# Antibody substitutions at the phosphorylation site of HPr

A helical methionine, flanked by isoleucine and glycine, marks the phosphorylation site of this Bacillota HPr, a phosphocarrier component of the sugar phosphotransferase system (PTS). The binder is an antibody Fv. All structures here are computed, and each outcome reflects a prediction about the interface, with no affinity measured.

Target sequence: MVKRNIVLGNVANVQEFNRICGHMDFDVDLAQGKYLVDAKSIMGIFSLDMEKPLELCANTNDEALIDEKFKAFIQ

Starting Fv: VH: EVQLVQSGAEVKKPGSSVKVSCKASGGTISNYLISWVRQAPGQGLEWMGGIIPIIDTTNYAQKFQGRVTITADESTSTAYMELSSLRSEDTAVYYCARSTSSGLLVLASWGQGTLVTVSS VL: NFMLTQPHSVSESPGKTVTISCTRSSGSIERKGVYWYQQRPGSAPTTVIYRNDERPSGVPDRFSGSIDSSSNSASLTISGLKTEDEADYYCQSIDYSLDTIVFGGGTKLTVL

Here is the predicted structure of the unmutated complex.
Amino acid sequence: MVKRNIVLGNVANVQEFNRICGHMDFDVDLAQGKYLVDAKSIMGIFSLDMEKPLELCANTNDEALIDEKFKAFIQ
Amino acid sequence: EVQLVQSGAEVKKPGSSVKVSCKASGGTISNYLISWVRQAPGQGLEWMGGIIPIIDTTNYAQKFQGRVTITADESTSTAYMELSSLRSEDTAVYYCARSTSSGLLVLASWGQGTLVTVSS
Amino acid sequence: NFMLTQPHSVSESPGKTVTISCTRSSGSIERKGVYWYQQRPGSAPTTVIYRNDERPSGVPDRFSGSIDSSSNSASLTISGLKTEDEADYYCQSIDYSLDTIVFGGGTKLTVL
């Protein structure tokens, strides 16, 4: 499991983030406090507070892939 | 606070279509999930679908896929739901509901409801 | 694609405590966000619990929500029951695979 702190901030970033998640062959979740949602679901992403930090939880061991693909959002 | 005002009651014949409007005042619809929920007499709530207008994304419950069309006009802050091929079991009160900025999945503000009666 | 199952009706005396269950048929209910709505006759629903256990402003603290992962269910608990609590109650969750909202079948609460 690869975990990273991210910020999305606006609708354009949400759309791009969700598109990237849709191309991953593994589960990608977003955590915020006690909430955990499927990042491949646009409604899932919109259930969270976009202006605050989120935790990306990727079900993979490939840290380099995550750092490359999600670079624009990682804090 | 946002107020949602829906169009008036309608009586329809089987096989026809109905289009219900939902106008927001005191707020906008663009950055929110606008949901349509129906309730047949004596029955529970049934989510039909919803739209997030700014990204033009619609989702429909499988039961209504192919019969329901949900649209929005951001310039007038108005959402629409059109249900086609009406049958008697479509007789229900149809509600629109808007989410909040802190919770896009809560149905926080509800319209007054629109009774649609389908009879011969 | 799942169902939320609620009891059809529950009843309890004023001053007592009632719990309304909402059981998810497949997939984990844990951390998915469950919402609770109260609907009085002739009125649109109102929110009483959002995101499992959070109360909107104006909702009395005798309303509480919880999740039980072992039974894959959510619960709405109303303590100190009042006659004004008599209403229909609906749970809601999200099907993230279909991007859809799912309601439970509803529970009629009678206070007698």

Binder residues are marked HC (heavy chain) or LC (light chain), and unmarked residues belong to the target. Numbering runs sequentially along each chain and follows no antibody scheme. The baseline is the best design so far.

## 1. LC D99T

LC D99T, in CDR-L3, is expected to hurt. The aspartate hydrogen-bonds to target S41 and rests against S41 and M43. Threonine may be unable to supply that bond, but the variant cannot be placed reliably on the target, so its contacts are unknown. The starting design remains the baseline.

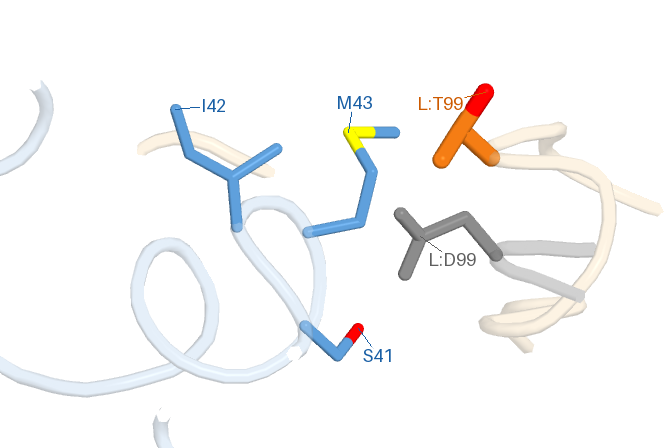
LC D99T beside target S41, I42 and M43, with the old side chain gray, the new one orange and target residues blue. Dashes in these pictures mark polar contacts in a single prediction; the text goes by what most predictions agree on, which may be fewer bonds.

## 2. LC R31G

Little change is expected from LC R31G in CDR-L1, and the baseline stands. Arginine lies against target K34 and L36 and shares a main-chain hydrogen bond with L36. Glycine only grazes this stretch, and LC D99 loses its packing against S41. The long side chain appears dispensable.

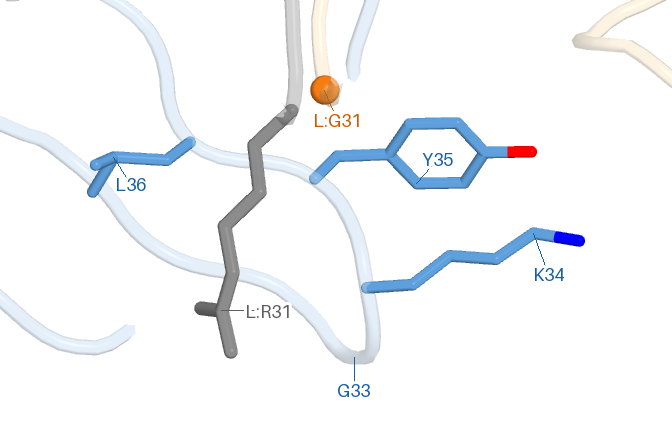
LC R31G beside target G33 to L36.

## 3. HC I55M and LC R31Q

Together, HC I55M (CDR-H2) and LC R31Q are expected to be neutral, and neither is kept. Methionine retains the contacts with target V11, Q15 and F46 and adds I42. Glutamine preserves the L36 backbone bond but leaves K34, which LC E30 picks up. LC K32 and LC D99 gain bonds to the target backbone, without evident net benefit.

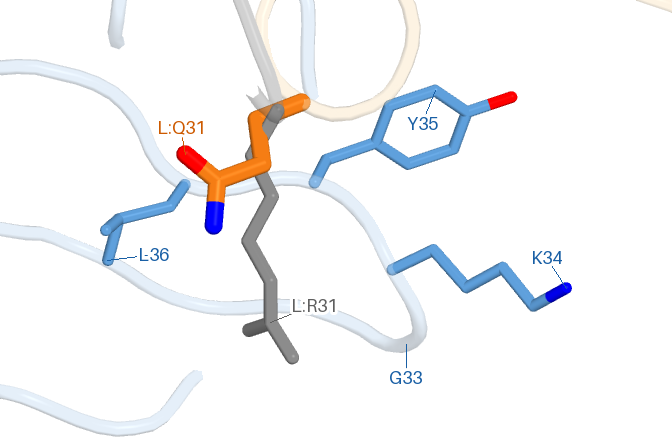
The LC R31Q substitution of this pair, with target G33 to L36.

## 4. HC S102E

HC S102E, in CDR-H3, is expected to make little difference and is not adopted. Neither serine nor glutamate touches the target consistently, so the added charge probably finds no partner. LC D99 loses its packing against S41 at no apparent cost.

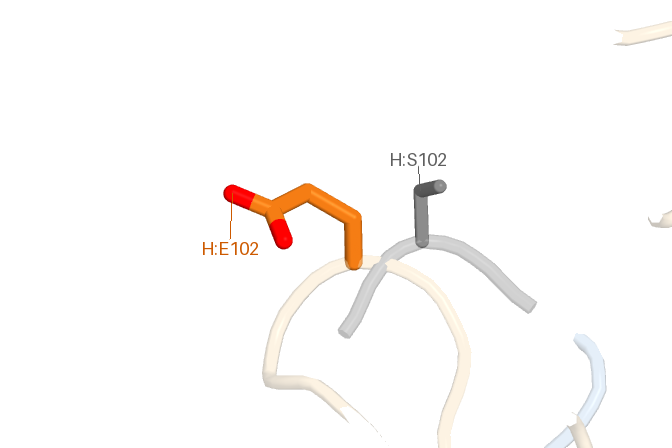
HC S102E, with no target residue near enough to draw.

## 5. HC L33I and LC D99Y

Combining HC L33I (CDR-H1) with LC D99Y is expected to hurt badly, and both are dropped. The original residues each touch target M43, while the variant has no dependable bound model. Tyrosine may crowd the space near S41, and the branching of isoleucine may fit M43 less well, but their effects cannot be separated.

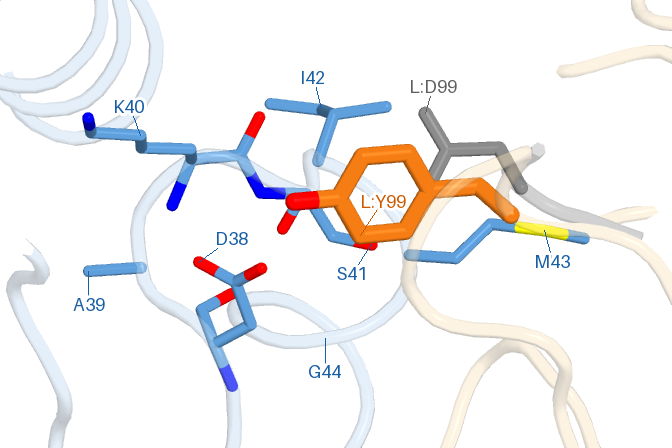
LC D99Y laid onto the earlier design's pose, with target D38 to G44.

## 6. LC R31Q

Alone, LC R31Q is expected neither to help nor to hurt, leaving the baseline in place. The backbone bond to target L36 survives, and LC E30 again takes over the K34 contact. Comparison with variant 3 suggests that HC I55M is also roughly neutral.

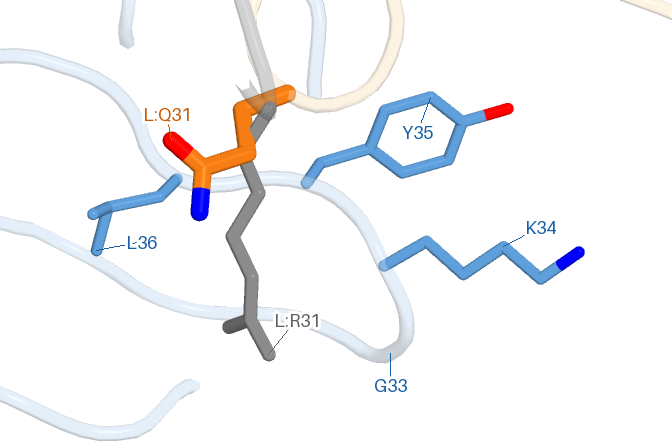
LC R31Q beside target G33 to L36.

## 7. LC Y96E

LC Y96E, in CDR-L3, is expected to help greatly and becomes the baseline. Tyrosine covers target S41, M43 and G44. Glutamate instead lies along V37, D38 and S41, bonding through its side chain to the D38 backbone and through its own backbone to S41. LC K32 and LC D99 gain bonds to the backbones of L36 and M43, respectively, and LC I101 reaches M43, although LC R31 leaves K34. A carboxylate suits an exposed backbone amide, and removing the ring may let neighboring residues settle closer.

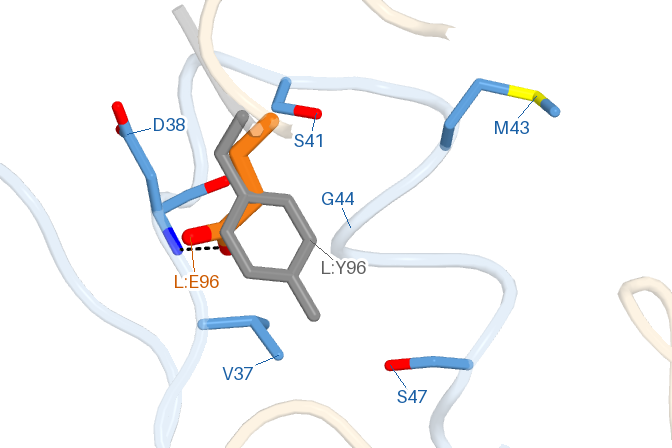
LC Y96E with target V37, D38, S41, M43, G44 and S47.

## 8. HC I54T

In CDR-H2, HC I54T is expected to help and is carried forward. Threonine is smaller and more polar than isoleucine, but both merely brush target V11, so the contacts do not explain the gain.

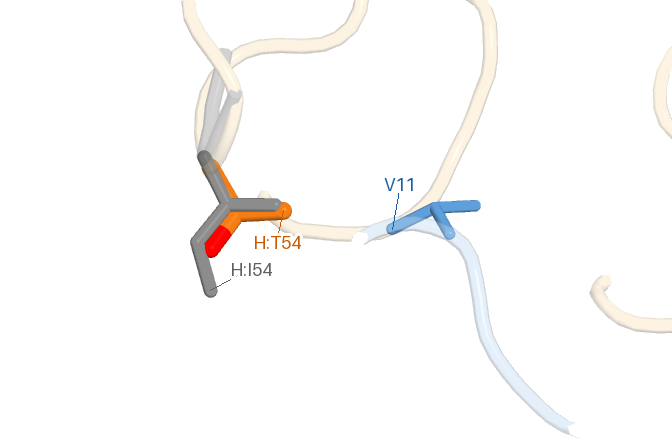
HC I54T near target V11.

## 9. HC I52V and LC I94L

The pairing of HC I52V (CDR-H2) and LC I94L (CDR-L3) is expected to help, and both join the baseline. Valine keeps the contacts with target V11 and F46. Leucine sits against M43, which LC I94 only skims. Elsewhere, HC L33 regains M43, HC L104 forms a main-chain bond with F46, and LC D53 replaces LC E30 as the salt-bridge partner of K34. LC E96 loses its backbone bond to S41. A closer hydrophobic fit is plausible, though neither substitution can be credited alone.

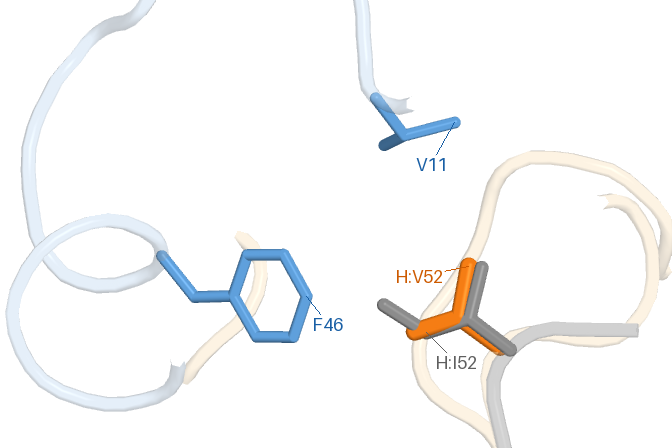
HC I52V with target V11 and F46.

## 10. LC R51W and LC L94E

LC R51W (CDR-L2) with LC L94E is expected to hurt severely, so neither is retained. Tryptophan gives up the arginine's bond to target Q32 and its packing against Y35. It keeps a backbone bond to Y35, bonds to the S47 backbone and touches D49. Glutamate loses the leucine's close contact with M43. A charge beside that nonpolar side chain could be costly, but the bulky tryptophan may also contribute.

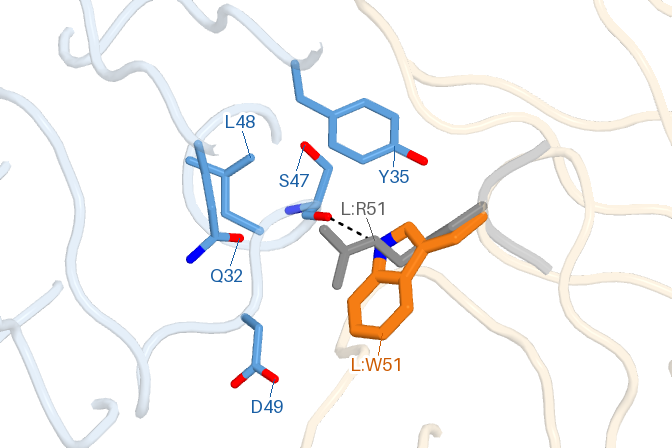
LC R51W with target Q32, Y35, S47, L48 and D49.

## 11. LC R51H

No appreciable change is expected from LC R51H, and arginine stays. Histidine keeps both the packing and the bond with target Y35, trading the Q32 bond for one to the S47 backbone. Losing the Q32 bond therefore seems insufficient to explain variant 10.

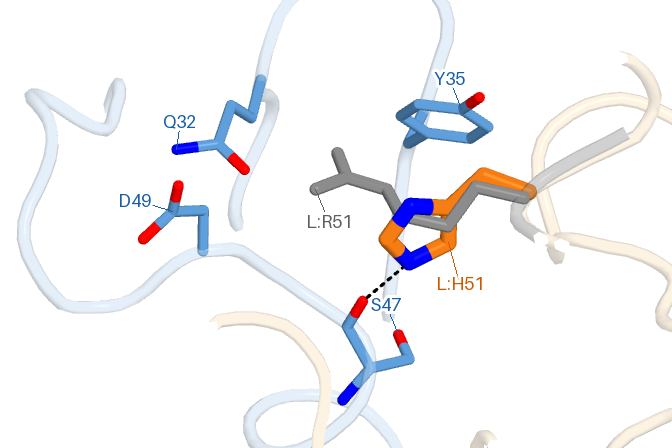
LC R51H with target Q32, Y35, S47 and D49.

## 12. LC R31N

LC R31N is expected to be neutral and is not kept. Like arginine, asparagine lies against target Y35 and L36 and makes the main-chain bond to L36, which needs no particular side chain. LC D99 loses its bond to the I42 backbone without evident penalty.

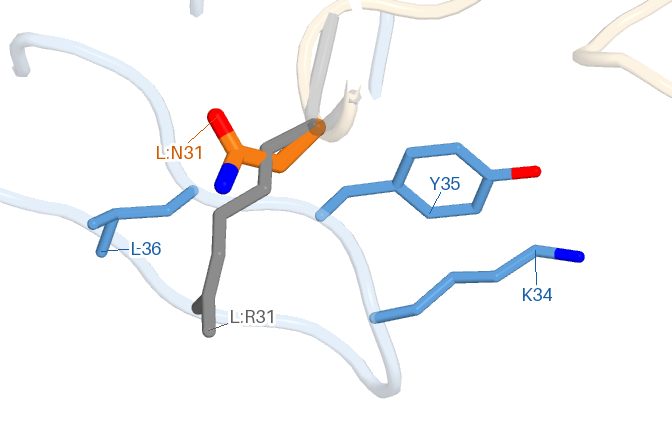
LC R31N beside target K34, Y35 and L36.

## 13. LC R31I

With LC R31I, expected binding is about the same, and the baseline holds. Isoleucine preserves the target Y35 and L36 contacts, including the backbone bond. The salt bridge from LC D53 to K34 disappears, while LC E30 meets K34 and LC L94 meets G44. This position appears to accept polar and nonpolar residues alike.

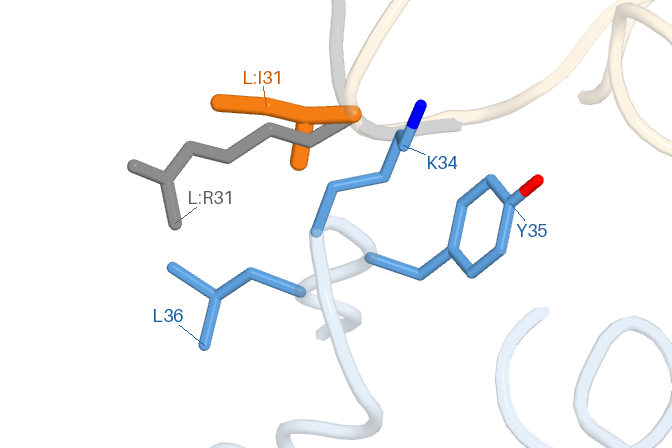
LC R31I beside target K34, Y35 and L36.

## 14. HC I55H

HC I55H is expected to hurt substantially and is discarded. Both residues touch target V11, A12 and Q15. Histidine replaces a backbone bond to Q15 with side-chain bonds to Q15 and the A12 backbone, so the contacts alone do not explain the loss. Since methionine appears tolerated, this largely nonpolar patch may prefer a hydrophobic chain to a polar ring.

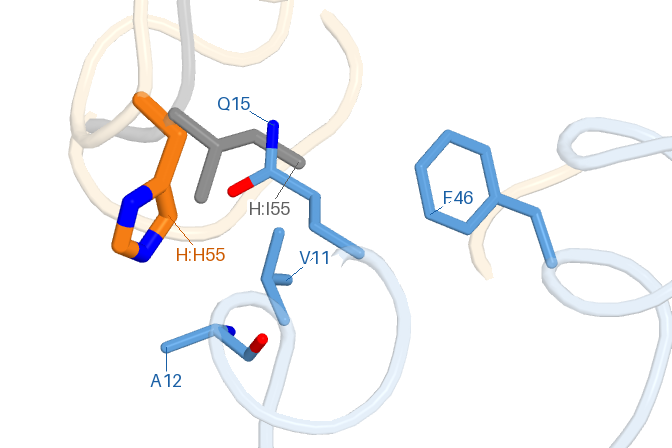
HC I55H with target V11, A12, Q15 and F46.

## 15. LC D99K

The charge reversal LC D99K is expected to hurt, and aspartate stays. In this baseline, aspartate bonds to target S41 and the backbones of I42 and M43. Lysine keeps only a contact with M43. Several HC contacts also lapse, and new ones to M50, E51 and V11 do not compensate. Backbone amides at the start of a helix favor a carboxylate, which may explain why variants with threonine, tyrosine or lysine here all fare worse.

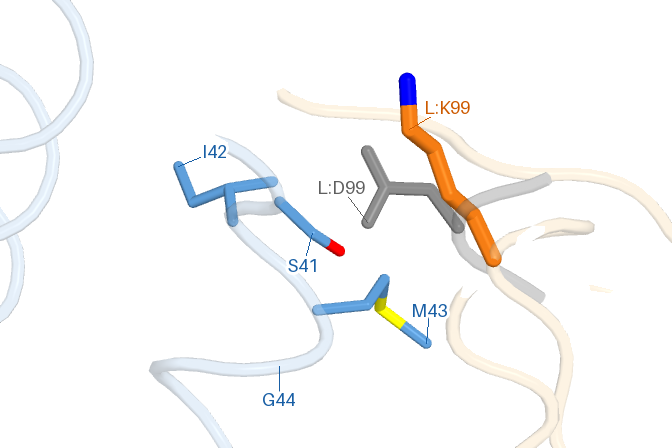
LC D99K with target S41 to G44.

## 16. LC E96N

LC E96N is expected to hurt and is not adopted. Asparagine bonds to target S41 but loses the glutamate's packing along V37, D38 and S41 and its bond to the D38 backbone. The HC T57 bond to Q15 and the LC D53 salt bridge also vanish. The shorter, neutral side chain probably lacks the reach or charge that suits this spot.

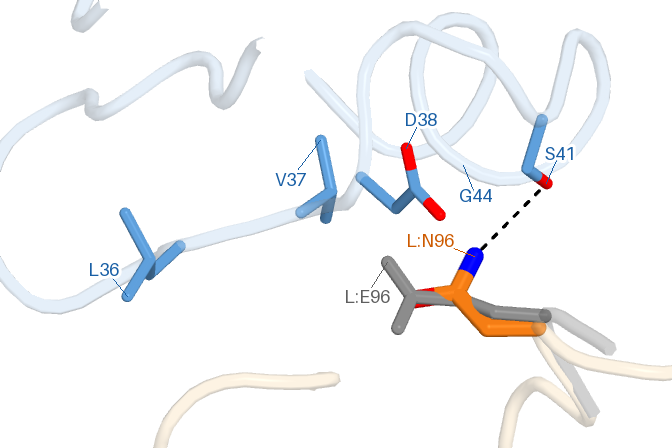
LC E96N with target L36, V37, D38, S41 and G44.

## 17. HC L105Y

In CDR-H3, HC L105Y is expected to hurt sharply, so leucine remains. Leucine nestles among target M43, F46 and S47, whereas tyrosine touches only S47. HC I55 and HC T57 also lose their bonds to Q15, suggesting that the larger ring fits poorly and shifts the heavy chain.

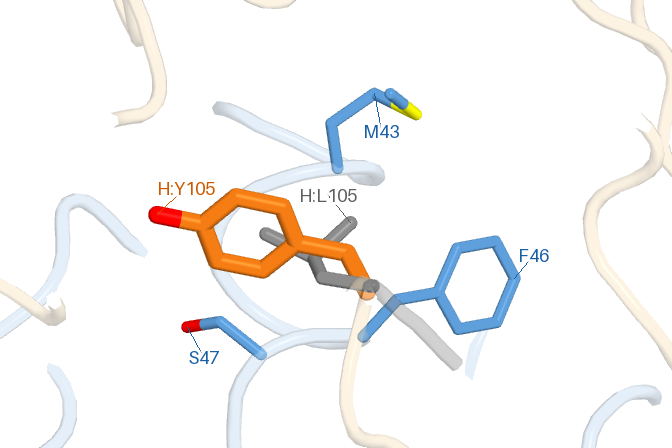
HC L105Y with target M43, F46 and S47.

## The resulting design and what the target favors

The best design is variant 9, carrying HC I52V, HC I54T, LC I94L and LC Y96E. It is predicted to bind far better than the start, with a confidently modelled interface.

Final Fv: VH: EVQLVQSGAEVKKPGSSVKVSCKASGGTISNYLISWVRQAPGQGLEWMGGIVPTIDTTNYAQKFQGRVTITADESTSTAYMELSSLRSEDTAVYYCARSTSSGLLVLASWGQGTLVTVSS VL: NFMLTQPHSVSESPGKTVTISCTRSSGSIERKGVYWYQQRPGSAPTTVIYRNDERPSGVPDRFSGSIDSSSNSASLTISGLKTEDEADYYCQSLDESLDTIVFGGGTKLTVL

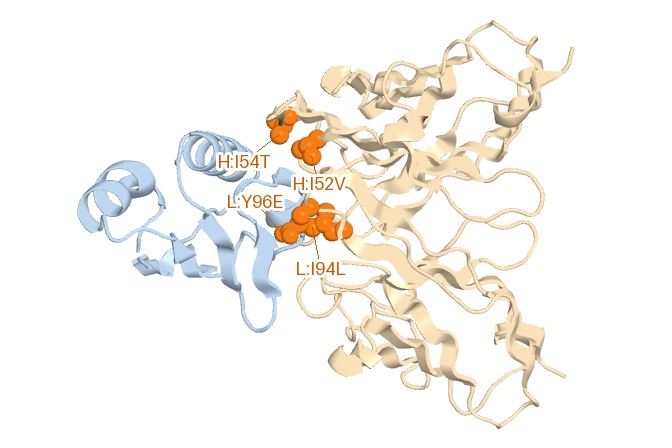
The final complex, with the target pale blue, the binder pale orange and side chains that differ from the start as orange spheres.

The predictions favor a hydrophobic enclosure for target M43, built from HC L33, HC W47, HC L105, LC L94 and LC I101. Aliphatic side chains at HC 52, HC 55 and HC 104 extend this cover across V11 and F46. Alongside, they favor carboxylates that reach the target backbone: LC E96 at D38, and LC D99 at I42 and M43, with a further bond to S41.

LC 31 pairs with L36 through its main chain and tolerates every residue tried, while LC 51 accepts arginine or histidine against Y35. The predictions disfavor giving up either CDR-L3 carboxylate, placing histidine at HC 55 or tyrosine at HC 105, and combining tryptophan at LC 51 with glutamate at LC 94.